# Side-chain preferences of a nanobody against an aspartyl protease

The target is an aspartyl protease, and the binder is a nanobody, with residues numbered sequentially along each chain.

Target sequence: MGTFSLPFSISNADGTGSLTLEGMVDTGSLYSVVPGSILDELGIARDEEETFSLADGSLVEMDIGLALMTLEGRSRTVHVAFGTDDEIILIGAMTLERFGAAADPVNQRLVPARITL

Starting nanobody: QVQLVESGGGLVQAGDSLRLACAASGITLSDYNVGWFRQAPGKEREYIARISWLKGKAYYADSVKGRYTISRDNAKNTAYLQMNSLKPEDTANYYCAATGNYSGLLRPEFYDYWGQGTQVTVSS

Backbone model:
């Protein structure tokens, strides 16, 4: 997949700690994924646990928390998955939807998503 | 110019302790994730420990957990690795590394700055 990376800021809602990260846009991932140690240090709570199916049919459990994310100057509360520390930081499909954005992998940019009511 | 210089390696007996130091210049270590890696002959470079820049929290690989302690002295711009209860399988060249990257925290290829290494040899 011809994915690309974008800078974004992440913090928890209590106003402590803000961190700028580089995330790879990956619409194959439902959630954005950040190393769990980083989210723990930001004080983001592990609110729930979800089970995901991998492509090979195996199951993985990941903790999910709420974070305040700023992406291209816009801020939204988004769900993030607590990844392992050896993982690449991902910006997932639900995050893009939350920002009303779609990926343009050819031009390596976000574009407005088409929202029809 | 960024430079990381490890020191404190040597030849010791099983059960002994050693303390490695990593003195930095050209960067402020408290602004980086700092890690220790080791490489035994014929093996790939192995993650051992890291100390995060954000809160200075320490993290360890399972193989050394409980025996090693990573720390940082910000006034000296130096990171340390205290190694206790050393075993012959701990014999390796030990490297200090630093990164501003937050992806692949356990992966050597994601670390921007490296020291030249200090040899630790543990005899039985």
């Amino acid at each position: 997949m011809g994915t690309f990376s974008l800078p974004f800021s992440i913090s928890n809602a209590d106003g402590t700690g803000s961190l700028t990260l580089e995330g790879m846009v990956d619409t194959g991932s439902l959630y954005s994924v950040v190393p769990g140690s980083i989210l723990d240090e930001l004080g983001i709570a592990r609110d729930e646990e979800e089970t995901f199916s991998l492509a090979d049919g195996s199951l993985v459990e990941m903790d999910i928390g709420l974070a305040l994310m700023t992406l291209e100057g816009r801020s939204r509360t988004v769900h993030v998955a607590f990844g392992t520390d050896d993982e690449i930081i991902l910006i997932g499909a639900m995050t893009l939807e939350r920002f009303g954005a779609a990926a343009d992998p050819v031009n390596q940019r976000l574009v407005p998503a088409r929202i029809t009511l | 110019q960024v430079q990381l210089v490890e020191s404190g390696g040597g030849l010791v007996q099983a059960g002994d302790s050693l303390r490695l130091a990593c003195a930095a210049s050209g960067i402020t270590l408290s602004d980086y994730n700092v890690g220790w890696f080791r490489q035994a002959p014929g093996k790939e470079r192995e993650y051992i420990a890291r100390i995060s820049w954000l809160k200075g929290k320490a993290y360890y690989a399972d193989s050394v957990k409980g025996r090693y302690t990573i720390s940082r002295d910000n006034a000296k711009n130096t990171a340390y690795l205290q190694m206790n209860s050393l075993k012959p399988e701990d014999t390796a060249n030990y490297y200090c590394a630093a990164t501003g990257n937050y992806s692949g925290l356990l992966r050597p290829e994601f670390y921007d700055y490296w020291g030249q290494g200090t040899q630790v040899t543990v005899s039985s």

All structures and binding effects described here are predicted by computation, and none is measured in a laboratory.

## CDR2 beside target S37 and D85

In round 1, the binder is edited by R50F and is predicted to bind far less strongly. R50 forms a hydrogen bond to target S37 and a salt bridge with target D85. A phenyl ring can supply neither, which probably helps explain why the variant has no reliable pose.

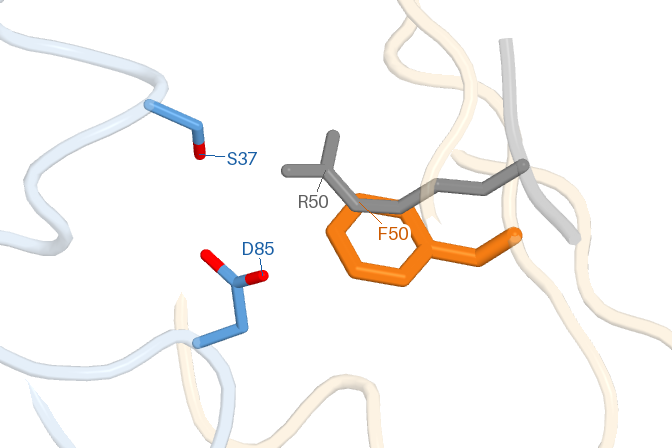
R50F beside target S37 and D85, with the old side chain gray, the new one orange and target residues blue. Throughout, dashed lines are the polar contacts of just the one model drawn; a bond that most other predictions lack is treated as absent in the text.

With R50N, in round 2, the modelled complex seems much more loosely bound, and its arrangement is uncertain. Asparagine can form hydrogen bonds, but it is short and neutral, so polarity alone appears unable to replace arginine.

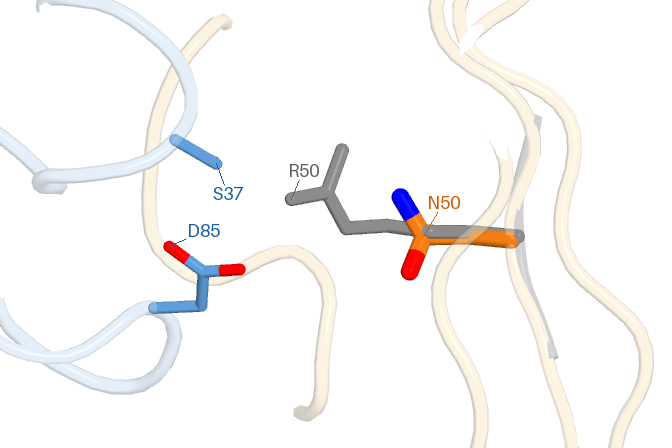
R50N, laid onto the earlier design's pose, near target S37 and D85.

## The two loops and their hydrophobic contacts

Where L106T is made, in round 3, predicted affinity climbs. Leucine lies against target D85 and D86, whereas threonine touches only D85. A smaller, polar side chain plausibly suits this acidic loop better. The variant becomes the current lead.

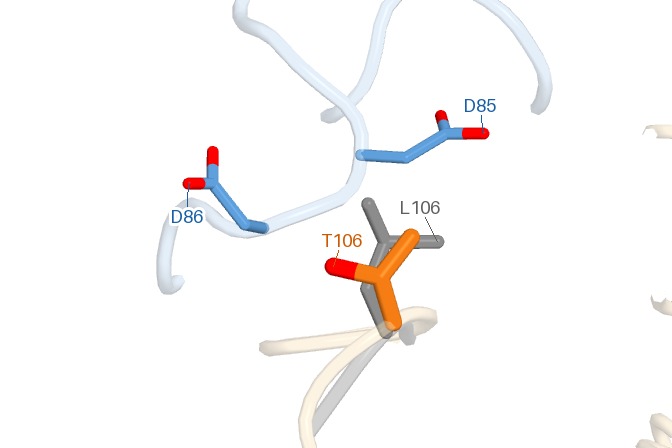
L106T beside target D85 and D86.

Round 4 tests W53S/K55R, and the expected effect on affinity is beneficial. Position 53 gives up its contact with target L19, while R55 hydrogen-bonds to and rests against target E41, much as lysine does in the starting design. Binder R50 also gains packing against target D85. These contacts do not clearly explain the gain, but both edits enter the current lead.

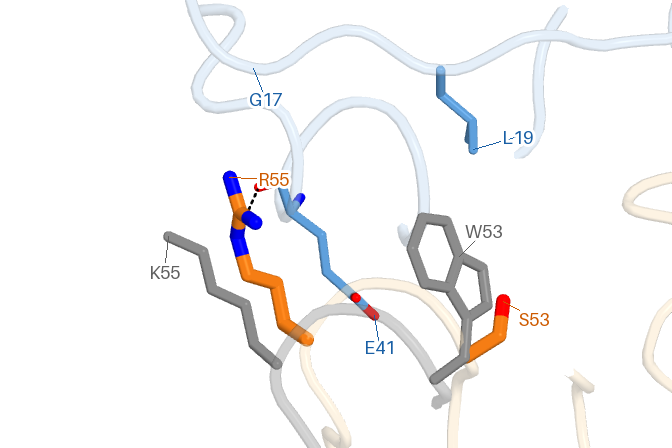
W53S/K55R with target G17, L19 and E41.

If L54M/Y102V is engineered into the lead, as in round 5, the target is predicted to find it a far looser partner. In the lead, L54 touches target E41 and L42, and Y102 covers target L19, L21 and I38. The variant has no dependable pose. Valine may be too small for that hydrophobic patch, although the methionine could also be responsible.

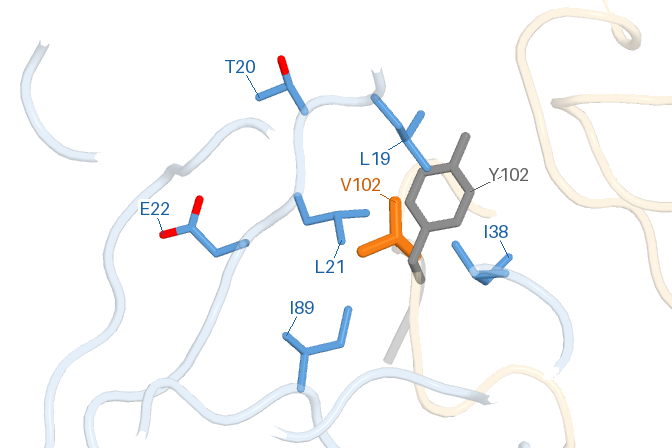
Y102V, laid onto the earlier design's pose, with target residues including L19, L21 and I38.

Round 6 evaluates L105S/R107L, and the result is a much looser predicted binder than the current lead. L105 normally sits against target P35, I38 and D85, and R107 touches target D86 and hydrogen-bonds to its backbone. The pair removes both a hydrophobic anchor and a positive charge beside an acidic loop, and either loss could account for the uncertain pose.

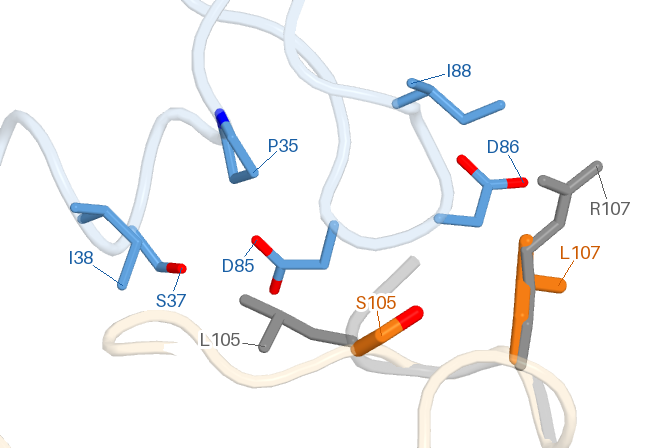
L105S/R107L, laid onto the earlier design's pose, with target residues including P35, I38, D85 and D86.

Edited by R55K in round 7, the binder is expected to bind about as strongly as before. Lysine makes the same contacts with target E41, while binder L54 shifts from target L42 to I38. Because this reversion costs little, the gain in round 4 probably comes from W53S. The lead keeps R55.

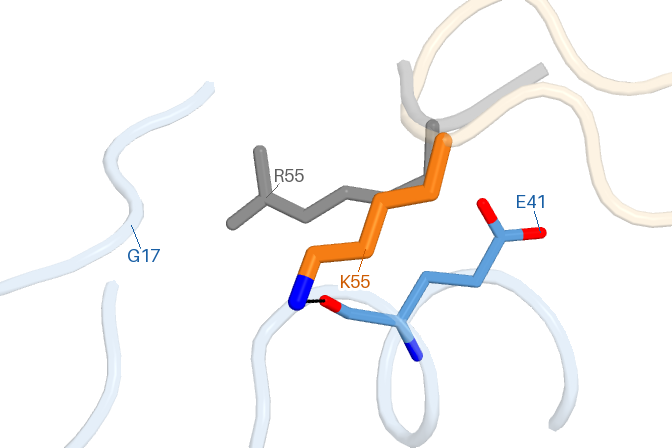
R55K near target G17 and E41.

## Around target E41 and the D85–I89 segment

With R107Y/F110L, in round 8, the computed complex seems far more loosely bound and cannot be placed reliably. Tyrosine removes the charge beside target D86, and leucine replaces the ring that rests on target I88. Both unfavorable pairs involving position 107 lose the arginine, but neither isolates its role.

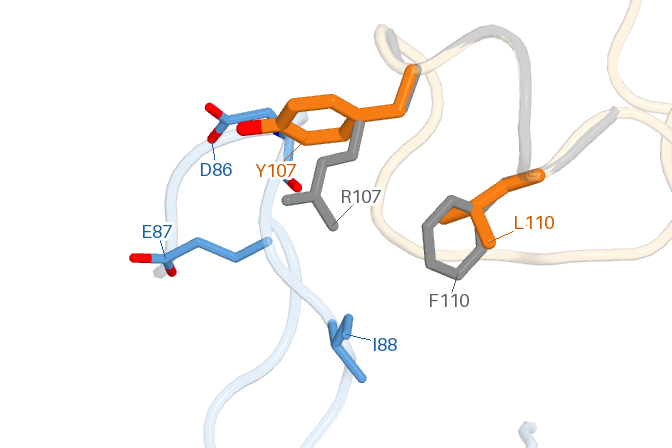
R107Y/F110L, laid onto the earlier design's pose, with target D86, E87 and I88.

Where S52W is made, in round 9, predicted affinity falls steeply. The small serine hydrogen-bonds to target E41. No trustworthy pose emerges with tryptophan, which is probably too bulky to fit against the target helix.

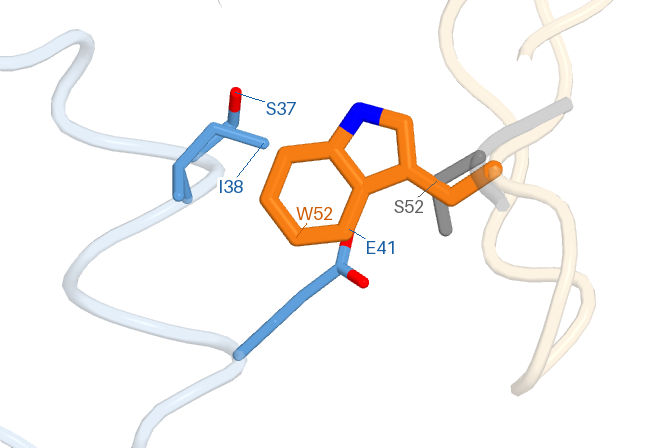
S52W, laid onto the earlier design's pose, facing target S37, I38 and E41.

The computed effect of S103T/G104D, in round 10, is strongly detrimental. In the lead, S103 touches target I88 and hydrogen-bonds to the backbone of I89, while G104 pairs backbone to backbone with target E87. The variant's pose is unresolved. Aspartate would add bulk and negative charge beside three acidic target residues, although the threonine may contribute too.

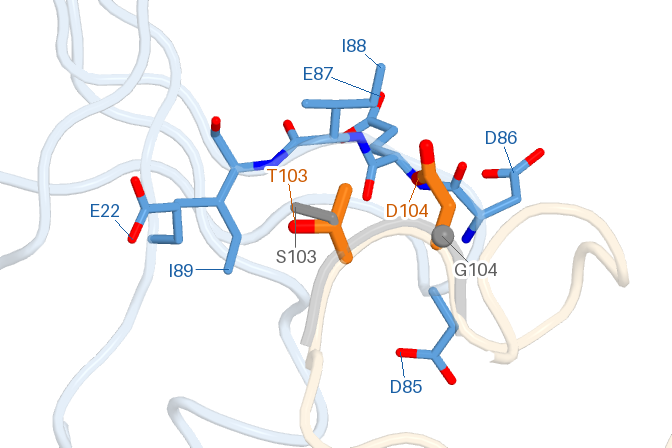
S103T/G104D, laid onto the earlier design's pose, with target residues including D85 through I89.

If Y102N/S103K is introduced, in round 11, the target is expected to find the binder a much looser partner. No convincing pose results. Asparagine offers little to the hydrophobic patch that tyrosine covers, and lysine may crowd the close approach to target I89. The two effects cannot be separated.

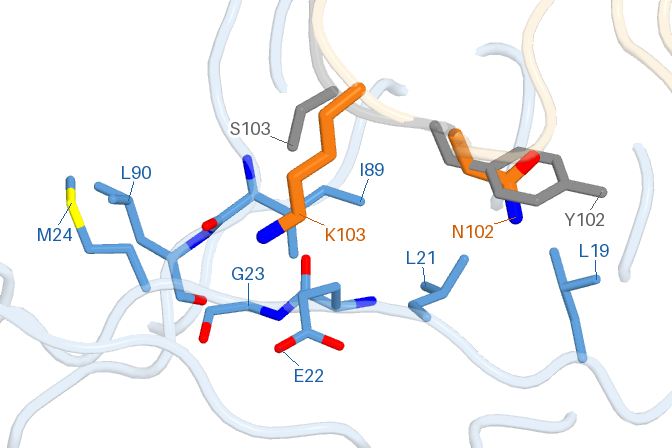
Y102N/S103K, laid onto the earlier design's pose, with target residues including L19, L21 and I89.

It is S52K that round 12 evaluates, and the predicted binding is far weaker than the current lead's. Lysine could in principle pair with target E41, yet the pose is again unreliable. Together with S52W, this suggests that position 52 has room only for a small side chain.

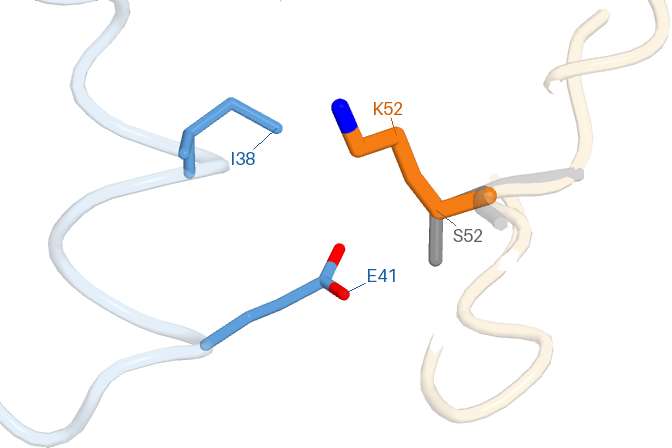
S52K, laid onto the earlier design's pose, near target I38 and E41.

## Contacts on either side of target I38

In round 13, the binder is edited by R50K and is predicted to bind far less strongly. Lysine retains the hydrogen bond to target S37 and the salt bridge with target D85, but binder L105 loses its packing on target P35 and I38. Charge alone is therefore unlikely to suffice, and arginine's broad guanidinium group may also help seat the neighboring loop.

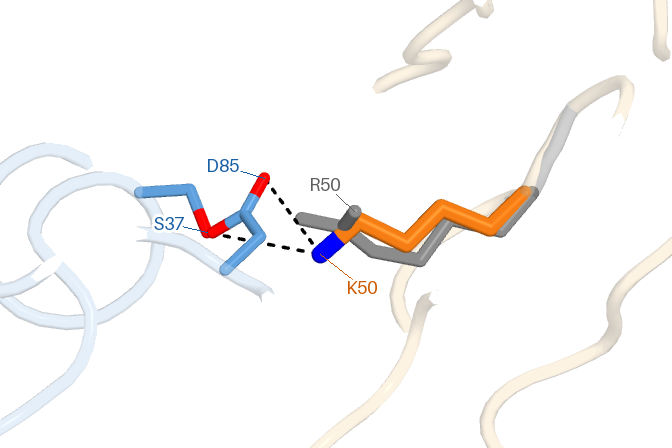
R50K beside target S37 and D85.

With Y102F, in round 14, the modelled complex seems about as tightly bound. Phenylalanine covers the same target L19, L21 and I38, and binder L54 trades target L42 for I38. The ring appears to matter more than its hydroxyl. The lead retains tyrosine.

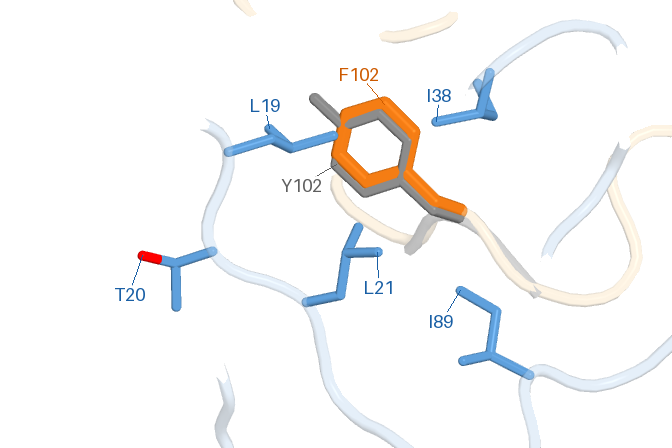
Y102F with target residues including L19, L21 and I38.

Where Y102F/L105I is made, in round 15, predicted affinity declines. I105 keeps the backbone hydrogen bond and contact with target D85 but no longer reaches target P35 or I38, and binder R50 loses its packing on D85. Since Y102F alone is roughly neutral, the likely cause is isoleucine, which branches closer to the backbone than leucine.

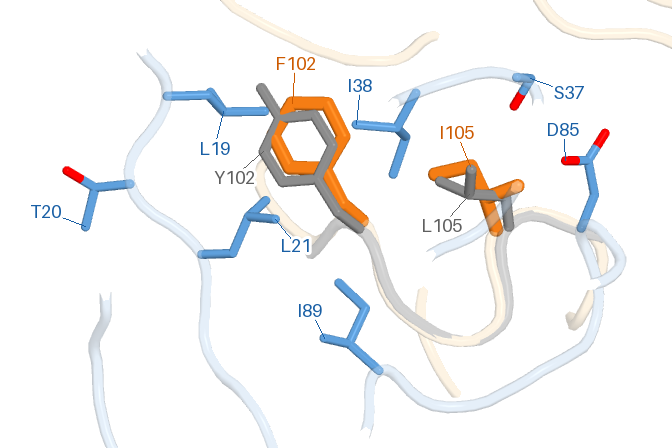
Y102F/L105I with target residues including L19, L21, I38 and D85.

Round 16 tests K57R/S103V, and the expected effect on affinity is strongly detrimental. K57 rests against target E41 in the lead, and S103 bonds to the backbone of target I89. Valine lacks a hydroxyl and adds a branch, which may explain the absence of a reliable pose, but the arginine cannot be excluded.

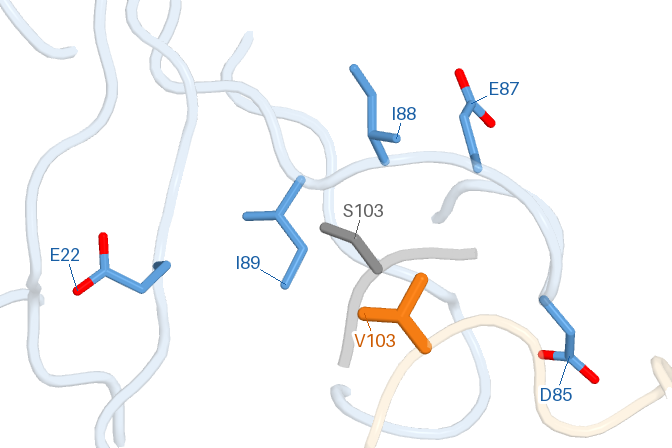
S103V with target residues including E87, I88 and I89.

If S53D/L54V is engineered into the lead, in round 17, the target is predicted to find it a tighter partner. Position 53 still makes no steady contact, while V54 keeps target E41 and exchanges L42 for L19. Binder Y59 and T106 gain hydrogen bonds to the backbones of target S37 and D85, respectively, although R50 loses its packing on D85. The loops may settle more closely, but neither edit can take sole credit. Both are carried into the current lead.

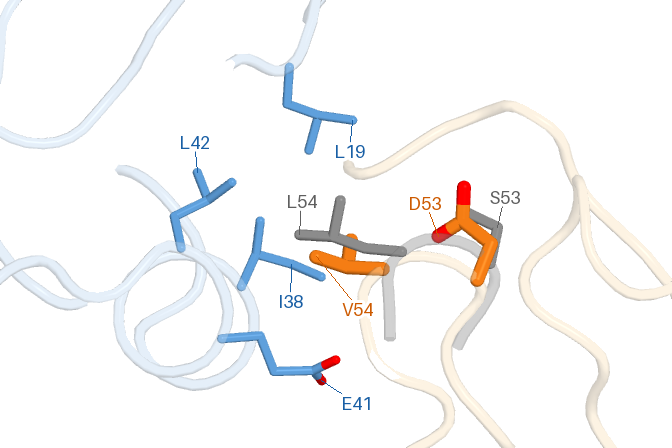
S53D/L54V with target L19, I38, E41 and L42.

Round 18 evaluates S103T/L105M, which gives a looser predicted binder than the current lead. M105 preserves leucine's contacts, and T103 keeps the hydrogen bond to target I89 while its packing moves from I88 to I89. These small differences do not readily explain the loss. That threonine permits a pose here does cast more suspicion on G104D in round 10.

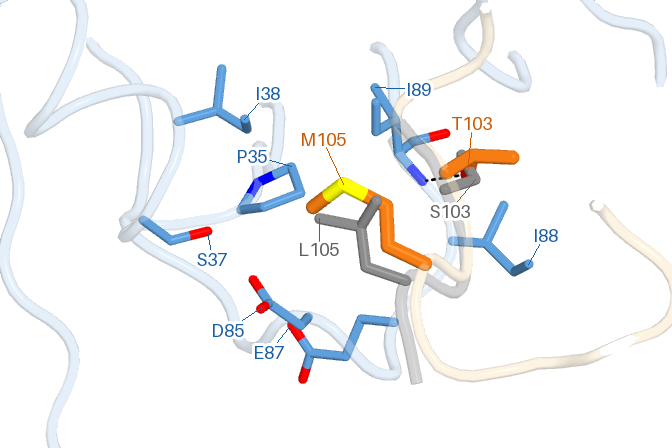
S103T/L105M with target residues including P35, I38, I88 and I89.

## The interface as a whole

The best design is the lead from round 17, carrying W53D/L54V/K55R/L106T relative to the start. Its interface is modelled with confidence, and it is predicted to bind far better than the starting nanobody.

Final nanobody: QVQLVESGGGLVQAGDSLRLACAASGITLSDYNVGWFRQAPGKEREYIARISDVRGKAYYADSVKGRYTISRDNAKNTAYLQMNSLKPEDTANYYCAATGNYSGLTRPEFYDYWGQGTQVTVSS

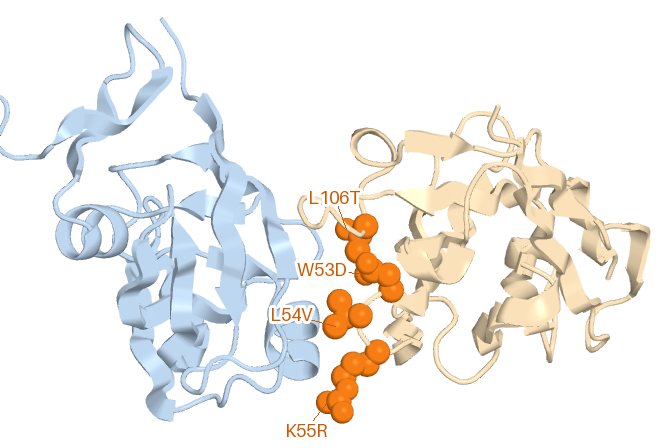
The final complex, with the target pale blue, the binder pale orange and side chains that differ from the start as orange spheres.

In CDR2, the predictions favor arginine at 50 to bridge target S37 and D85, and a small hydrogen-bonding serine at 52 facing target E41. Binder Y59 and K57 also meet E41, as does either lysine or arginine at 55. A small polar residue at 53 is preferred to tryptophan, and aspartate there works well alongside valine at 54.

In CDR3, they favor an aromatic ring at 102 over target L19, L21 and I38, leucine at 105 against target P35 and I38, and threonine at 106 beside target D85. S103, G104, R107 and F110 line the target's D86–I89 segment and are best retained, although they are tested only in paired edits. The changes to avoid are replacing R50, even with lysine, enlarging position 52, and combinations that add bulk at 103 and 104 or strip hydrophobic contact from 102 and 105.